Scientist: A tyrosine sits in the middle of this site on bacterial GTP cyclohydrolase 1, on a strand that pairs with a 93-residue minibinder.

The target is: MDQDKIKEGVRLILEGIGEDVNREGLLETPDRIARMYGEIAGGMSQSAEEPLSKRFHVDNNEMVLEKDIVFYSMCEHHMLPFYGKAHVAYIPDGSVVGLSKIARTVEIFAKRLQIQEQLTAQIADAFVEYLKPQGVMVMIEAEHLCMTMRGVKKPGAQTVTYVTRGVFDENEQLQNKFFRLVK

The starting binder is: GRYEYVPTKEYYRARERVYRFLERKYGAVVEPLEGDDAVARMVLTDDELDELKIEVARFMLRRPIDKVIMTITPLPDGRYDVTVRLLPELRKV

Folding the sequences together gives this model.
Amino acid sequence: MDQDKIKEGVRLILEGIGEDVNREGLLETPDRIARMYGEIAGGMSQSAEEPLSKRFHVDNNEMVLEKDIVFYSMCEHHMLPFYGKAHVAYIPDGSVVGLSKIARTVEIFAKRLQIQEQLTAQIADAFVEYLKPQGVMVMIEAEHLCMTMRGVKKPGAQTVTYVTRGVFDENEQLQNKFFRLVK
Amino acid sequence: GRYEYVPTKEYYRARERVYRFLERKYGAVVEPLEGDDAVARMVLTDDELDELKIEVARFMLRRPIDKVIMTITPLPDGRYDVTVRLLPELRKV
């Protein structure tokens, strides 16, 4: 957004960790990072209304599931990546969206500074608000670099978050169907 | 942030029931977090971890529990260090 502020902030970080900001390898780093944040935080200016408004009528309200949606996000606590897979299911109420719109919705929220449980809930709530299904269930499995590359280093560690809305709440049969299909 | 948790007496009762179950079945230890929050920590085999996923569906994904957060860390002996954290409804501020 403000490219000059980001560049100056990067220079200050480099000085603070004891680097020579003028050495050849770092001359372009502030500019590269400033451009990178326009990409990796690009979801901040986007709304899930756009992908979830592209609805089609259906007569059959069978569960729609898209699994293994790859995503990358940034943890707001340390500004380090977390990444993994999102699995999204909903029970339609006469309307569906294309599978690409489900993945696009995940991307919109993932391309922000995030907390995994917030990301999970925001996806579910976007479906409730804009598609208005009978219910939705979202599961995210992710690795957090703040746990694997720093601190106690836990290689292979995963964080899994689950959120339900509507008919998925308190419905063991639907939740179990979701888990069987994601497996 | 945009949301904040809204815990109720019902949430604390439901959380306590789940954590007591995890203590009895898996030997979990309940650890306090910031504020009134808490997490259940246990060490599980592969088979126990698969079973825990079923337990999530049976009684954790229901009101007043809004979110279930599970962390799974492999251990050198082939078991897993697992935590379960139950969160109440987030309310937009």

How do they meet?

Colleague: All the structures here, and all verdicts on binding, are computed rather than measured. The binder's fourth strand makes backbone hydrogen bonds to target Q158, V160 and that tyrosine, Y162. Its second helix lies against target Y162, E172 and F179.

Scientist: Binder A57, in that helix, rests against target F179. Does A57Q hurt binding?

Colleague: Yes, it is predicted to hurt. The variant has no reliable placement, so I can only infer that glutamine is too large for the spot.

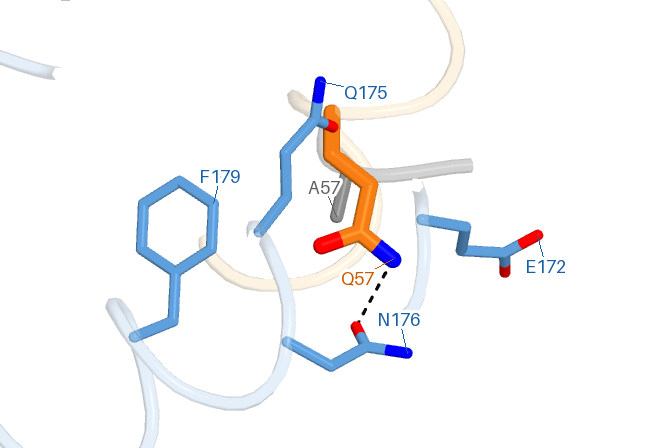
A57Q is shown near target Q175 and F179, with the old side chain gray, the new one orange and target residues blue. Dashes in these pictures mark polar contacts in a single prediction; a bond that most other predictions lack is treated as absent in the text.

Scientist: On the binder's fourth strand, I69 touches target E117 and T161, and T71 touches target T159. Would I69L with T71S be a gain or a loss?

Colleague: A predicted loss, with no dependable pose. Both swaps remove beta-branched side chains, which suit strands, but either could be responsible.

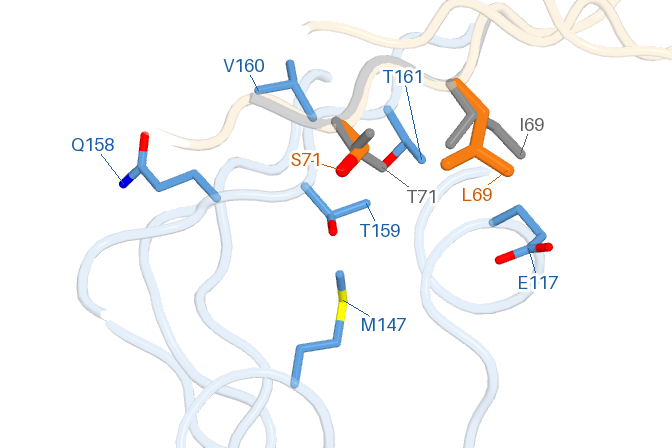
I69L and T71S are shown with target E117, T159 and T161.

Scientist: Binder loop residue R62 meets target E170. Does R62I, together with I69R on the strand, impair binding?

Colleague: Yes, modelled binding is impaired. Arginine might seem suited to target E117, but the pose is too uncertain to show a pairing or separate the swaps.

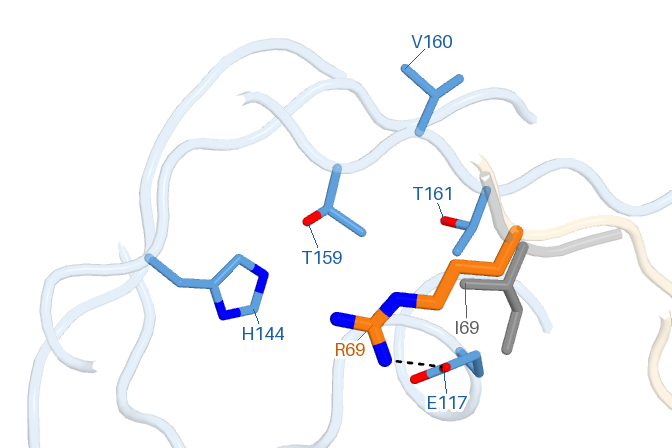
I69R is shown with target E117, H144 and T161.

Scientist: Binder P74 sits against target G156 at the strand's end. Does P74I hurt?

Colleague: Yes, predicted binding drops, and the placement is unresolved. Proline's rigid ring may help shape that end.

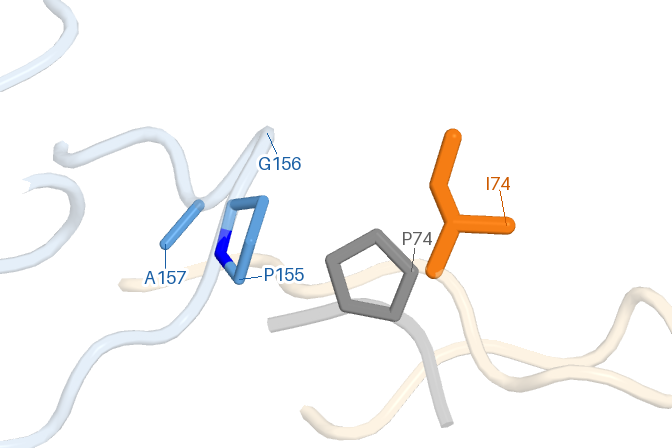
P74I is shown with target P155, G156 and A157.

Scientist: Binder loop residue L61 touches target Y162, T164 and Q175, with backbone hydrogen bonds to E170 and Q175. Would L61G be a gain or a loss?

Colleague: Neither one, as computed, so the starting design remains the current lead. Glycine only grazes target T164 and D169, but binder M60 now reaches Y162, perhaps compensating.

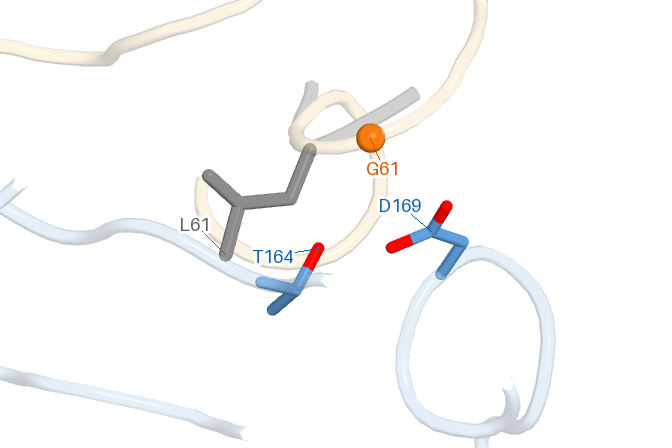
L61G is shown near target T164 and D169, with the old binder laid onto the new pose.

Scientist: Binder strand residue K67 lies against target E117 and V163. Does K67M impair binding?

Colleague: No, predicted binding improves greatly, making this the current lead. Methionine keeps both contacts and adds target T161, while binder I54 reaches target F179. An uncharged chain probably suits this partly nonpolar patch better.

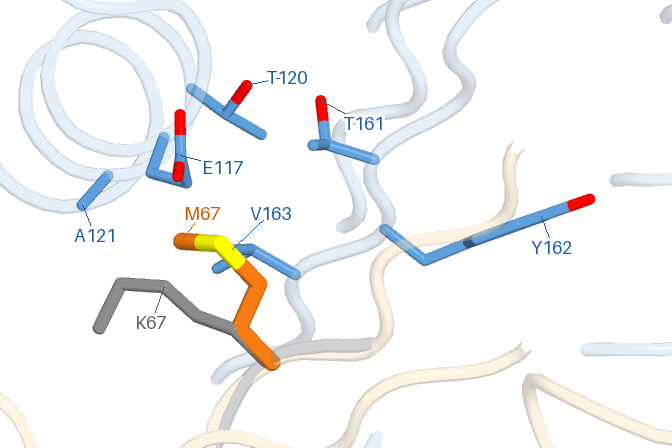
K67M is shown with target E117, T161 and V163.

Scientist: Binder M70 pairs its backbone with target V160, and L87, on the binder's fifth strand, touches target E117. Does M70Q with L87R hurt?

Colleague: Yes, badly in the prediction, and no trustworthy pose emerges. Making two nonpolar side chains polar may disturb the interface or the binder's own fold.

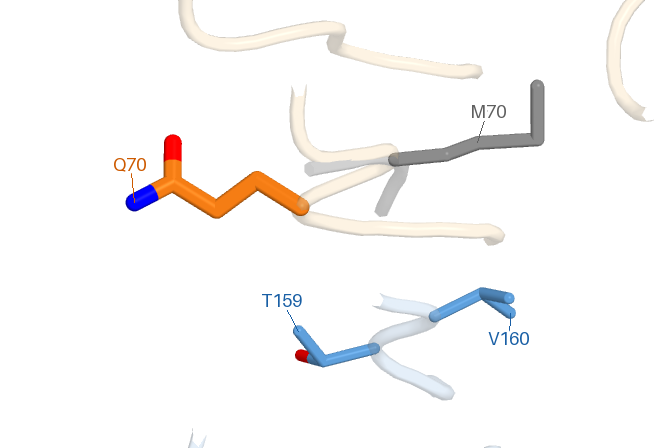
M70Q is shown near target T159 and V160, with the variant laid onto the earlier pose.

Scientist: Binder helix residue K53 has a backbone hydrogen bond to target Y162, and binder L61 now lies along target E170, N171, E172 and Q175. Would K53A with L61K be a gain or a loss?

Colleague: A large predicted loss, despite the acidic neighbours available to lysine. Without a reliable pose, neither swap can be singled out.

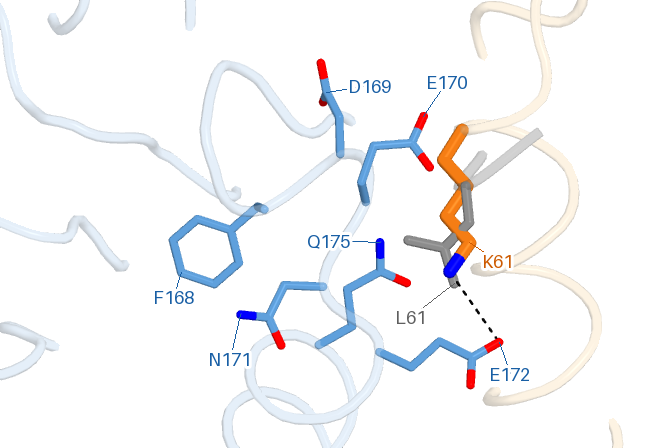
L61K is shown with target E170, E172 and Q175.

Scientist: Binder T71 now only brushes target Q158 and T159. Does T71I impair binding?

Colleague: No, it improves computed binding and joins the current lead. Isoleucine lightly touches those two and target M147. It keeps the beta branch and adds nonpolar surface, which may help, though such faint contacts explain little.

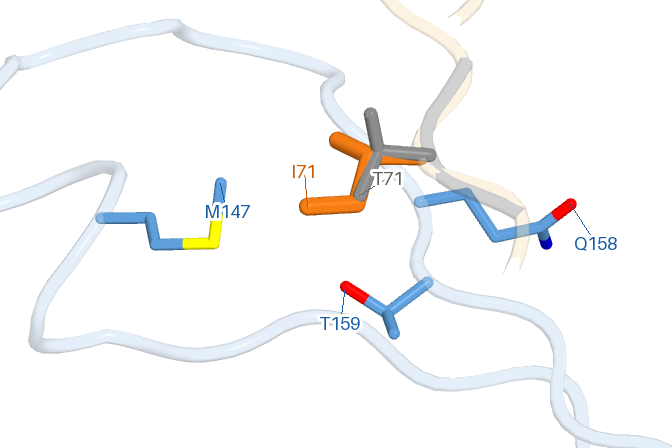
T71I is shown with target M147, Q158 and T159.

Scientist: Binder helix residue V56 leans on target Y162. Does V56E hurt?

Colleague: Yes, predicted binding falls sharply. Glutamate finds no lasting partner, and the helix loses contacts with target F179 and Q175. A charge probably fits poorly where valine covers the aromatic ring.

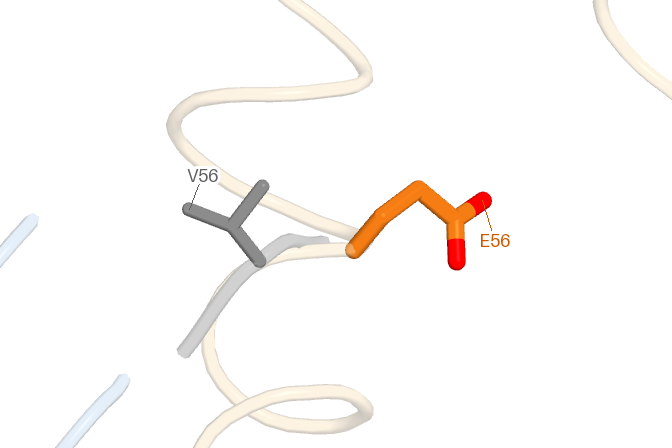
V56E is shown with the old binder laid onto the new pose and no target residue close enough to draw.

Scientist: Binder D50, in the same helix, has no consistent target contact. Would D50Y be a gain or a loss?

Colleague: A large loss, as modelled. Tyrosine reaches target K183, but binder K53 and A57 lose their hydrogen bonds to the target, and I54 leaves target F179. The added bulk may shift the helix.

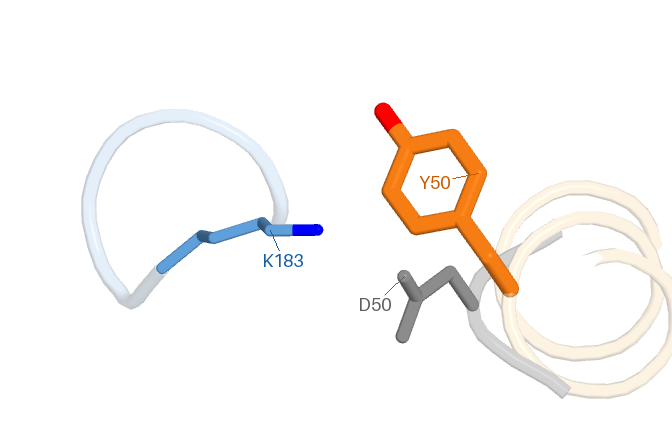
D50Y is shown with target K183.

Scientist: Binder helix residue D47 has no regular target partner, while strand residue D66 forms a salt bridge with target R165. Does D47E with D66K impair binding?

Colleague: No, predicted binding improves, and both swaps carry forward. Binder E47 stays unengaged, and K66 gives up the bridge, only skimming target residues including R165 and D169. Binder M60 and L61 gain contacts with target T164 and D169, respectively. That region may settle better, but this round isolates neither swap.

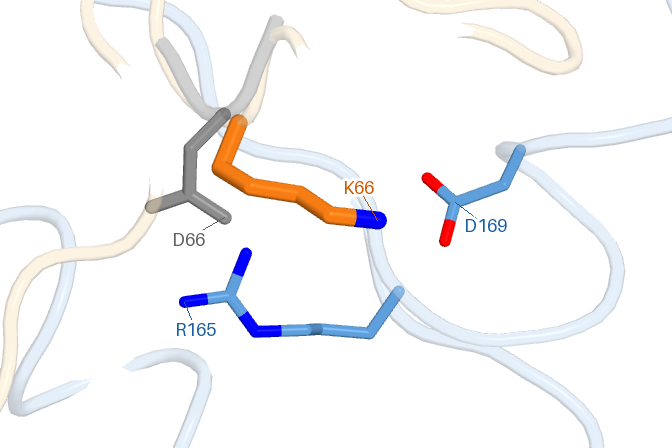
D66K is shown with target R165 and D169.

Scientist: Binder M70 now touches target Y162 besides pairing with V160. Does M70L hurt?

Colleague: No, expected binding is essentially unchanged, and the current lead stands. Leucine keeps both interactions, so it seems an adequate nonpolar substitute.

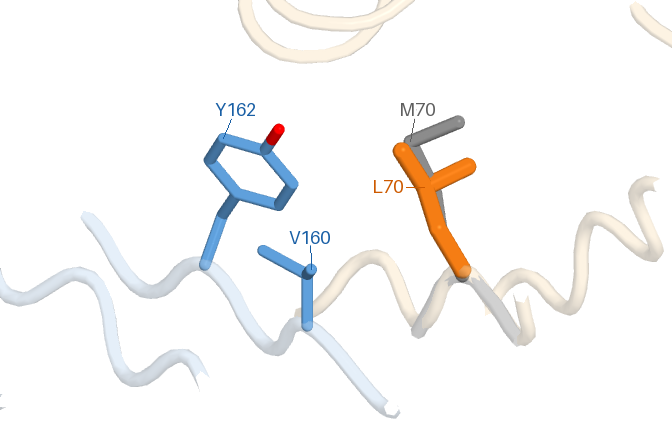
M70L is shown with target V160 and Y162.

Scientist: Binder strand residue V68 both nestles against target Y162 and pairs with its backbone. Would V68F be a gain or a loss?

Colleague: A large predicted loss. Phenylalanine still touches Y162, but the backbone pairing goes, as do the helix's hydrogen bonds to target Y162 and Q175. The larger ring probably wedges the partners apart.

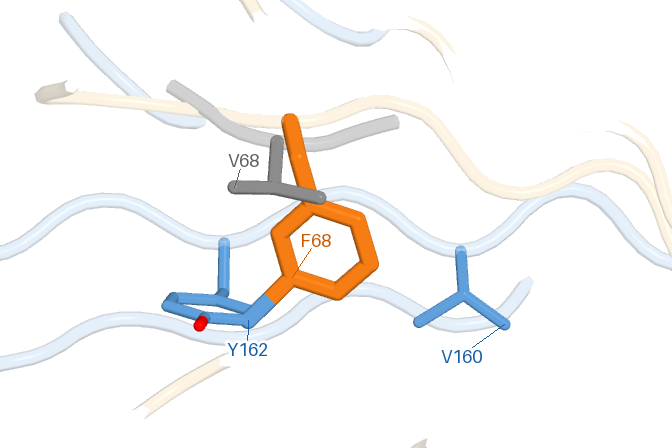
V68F is shown with target V160 and Y162.

Scientist: Binder I72 pairs with the backbone of target Q158, and binder M70 still meets target V160 and Y162. Does I72Y with M70L impair binding?

Colleague: No, modelled binding improves, and both enter the current lead. Both backbone pairings persist, and tyrosine also lies against Q158, while leucine loses the Y162 contact. Since M70L alone is neutral, the tyrosine probably supplies the gain by covering more surface.

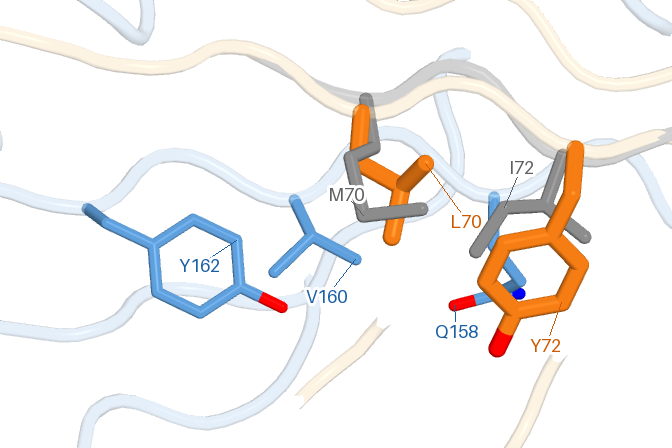
M70L and I72Y are shown with target Q158, V160 and Y162.

Scientist: In the binder's helix, I54 touches target F179, while R58 has a salt bridge to target E172 and hydrogen bonds to Q175 and N176. Does I54M with R58Y hurt?

Colleague: Yes, predicted binding suffers greatly. Methionine still touches F179, and tyrosine hydrogen bonds to E172 and N176, but the salt bridge and the Q175 bond disappear. Losing the charge may matter, though the swaps are not separated.

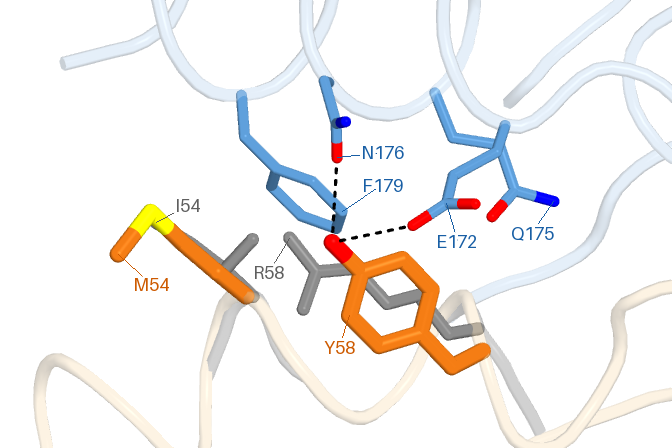
R58Y and I54M are shown with target E172, Q175, N176 and F179.

Scientist: Which design comes out best overall?

Colleague: The one carrying D47E, D66K, K67M, M70L, T71I and I72Y. It is predicted to bind far better than the start, with a confidently modelled interface.

Its sequence is: GRYEYVPTKEYYRARERVYRFLERKYGAVVEPLEGDDAVARMVLTDEELDELKIEVARFMLRRPIKMVILIYTPLPDGRYDVTVRLLPELRKV

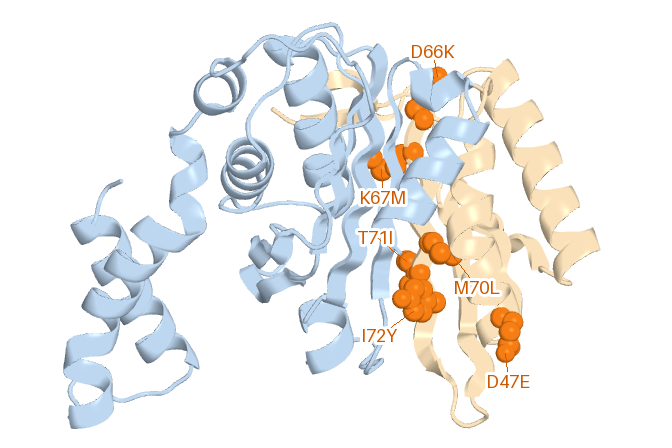
The final complex is shown with the target pale blue, the binder pale orange and side chains that differ from the start as orange spheres.

Scientist: So what does this target want from a binder?

Colleague: The predictions favor a strand whose positions 68, 70 and 72 pair with the backbone of target Y162, V160 and Q158. Along that binder strand, they prefer methionine at 67, compact valine at 68, isoleucine at 71, methionine or leucine at 70, probably tyrosine at 72, and proline at 74. Isoleucine at 69 seems worth keeping, though it only changes alongside other swaps.

On the binder's helix, they favor small nonpolar side chains at 56 and 57, against target Y162 and F179, and probably arginine at 58, facing target E172. They disfavor a negative charge at 56 and extra bulk at 50, 57 or 68, even where the bigger side chain gains a contact of its own.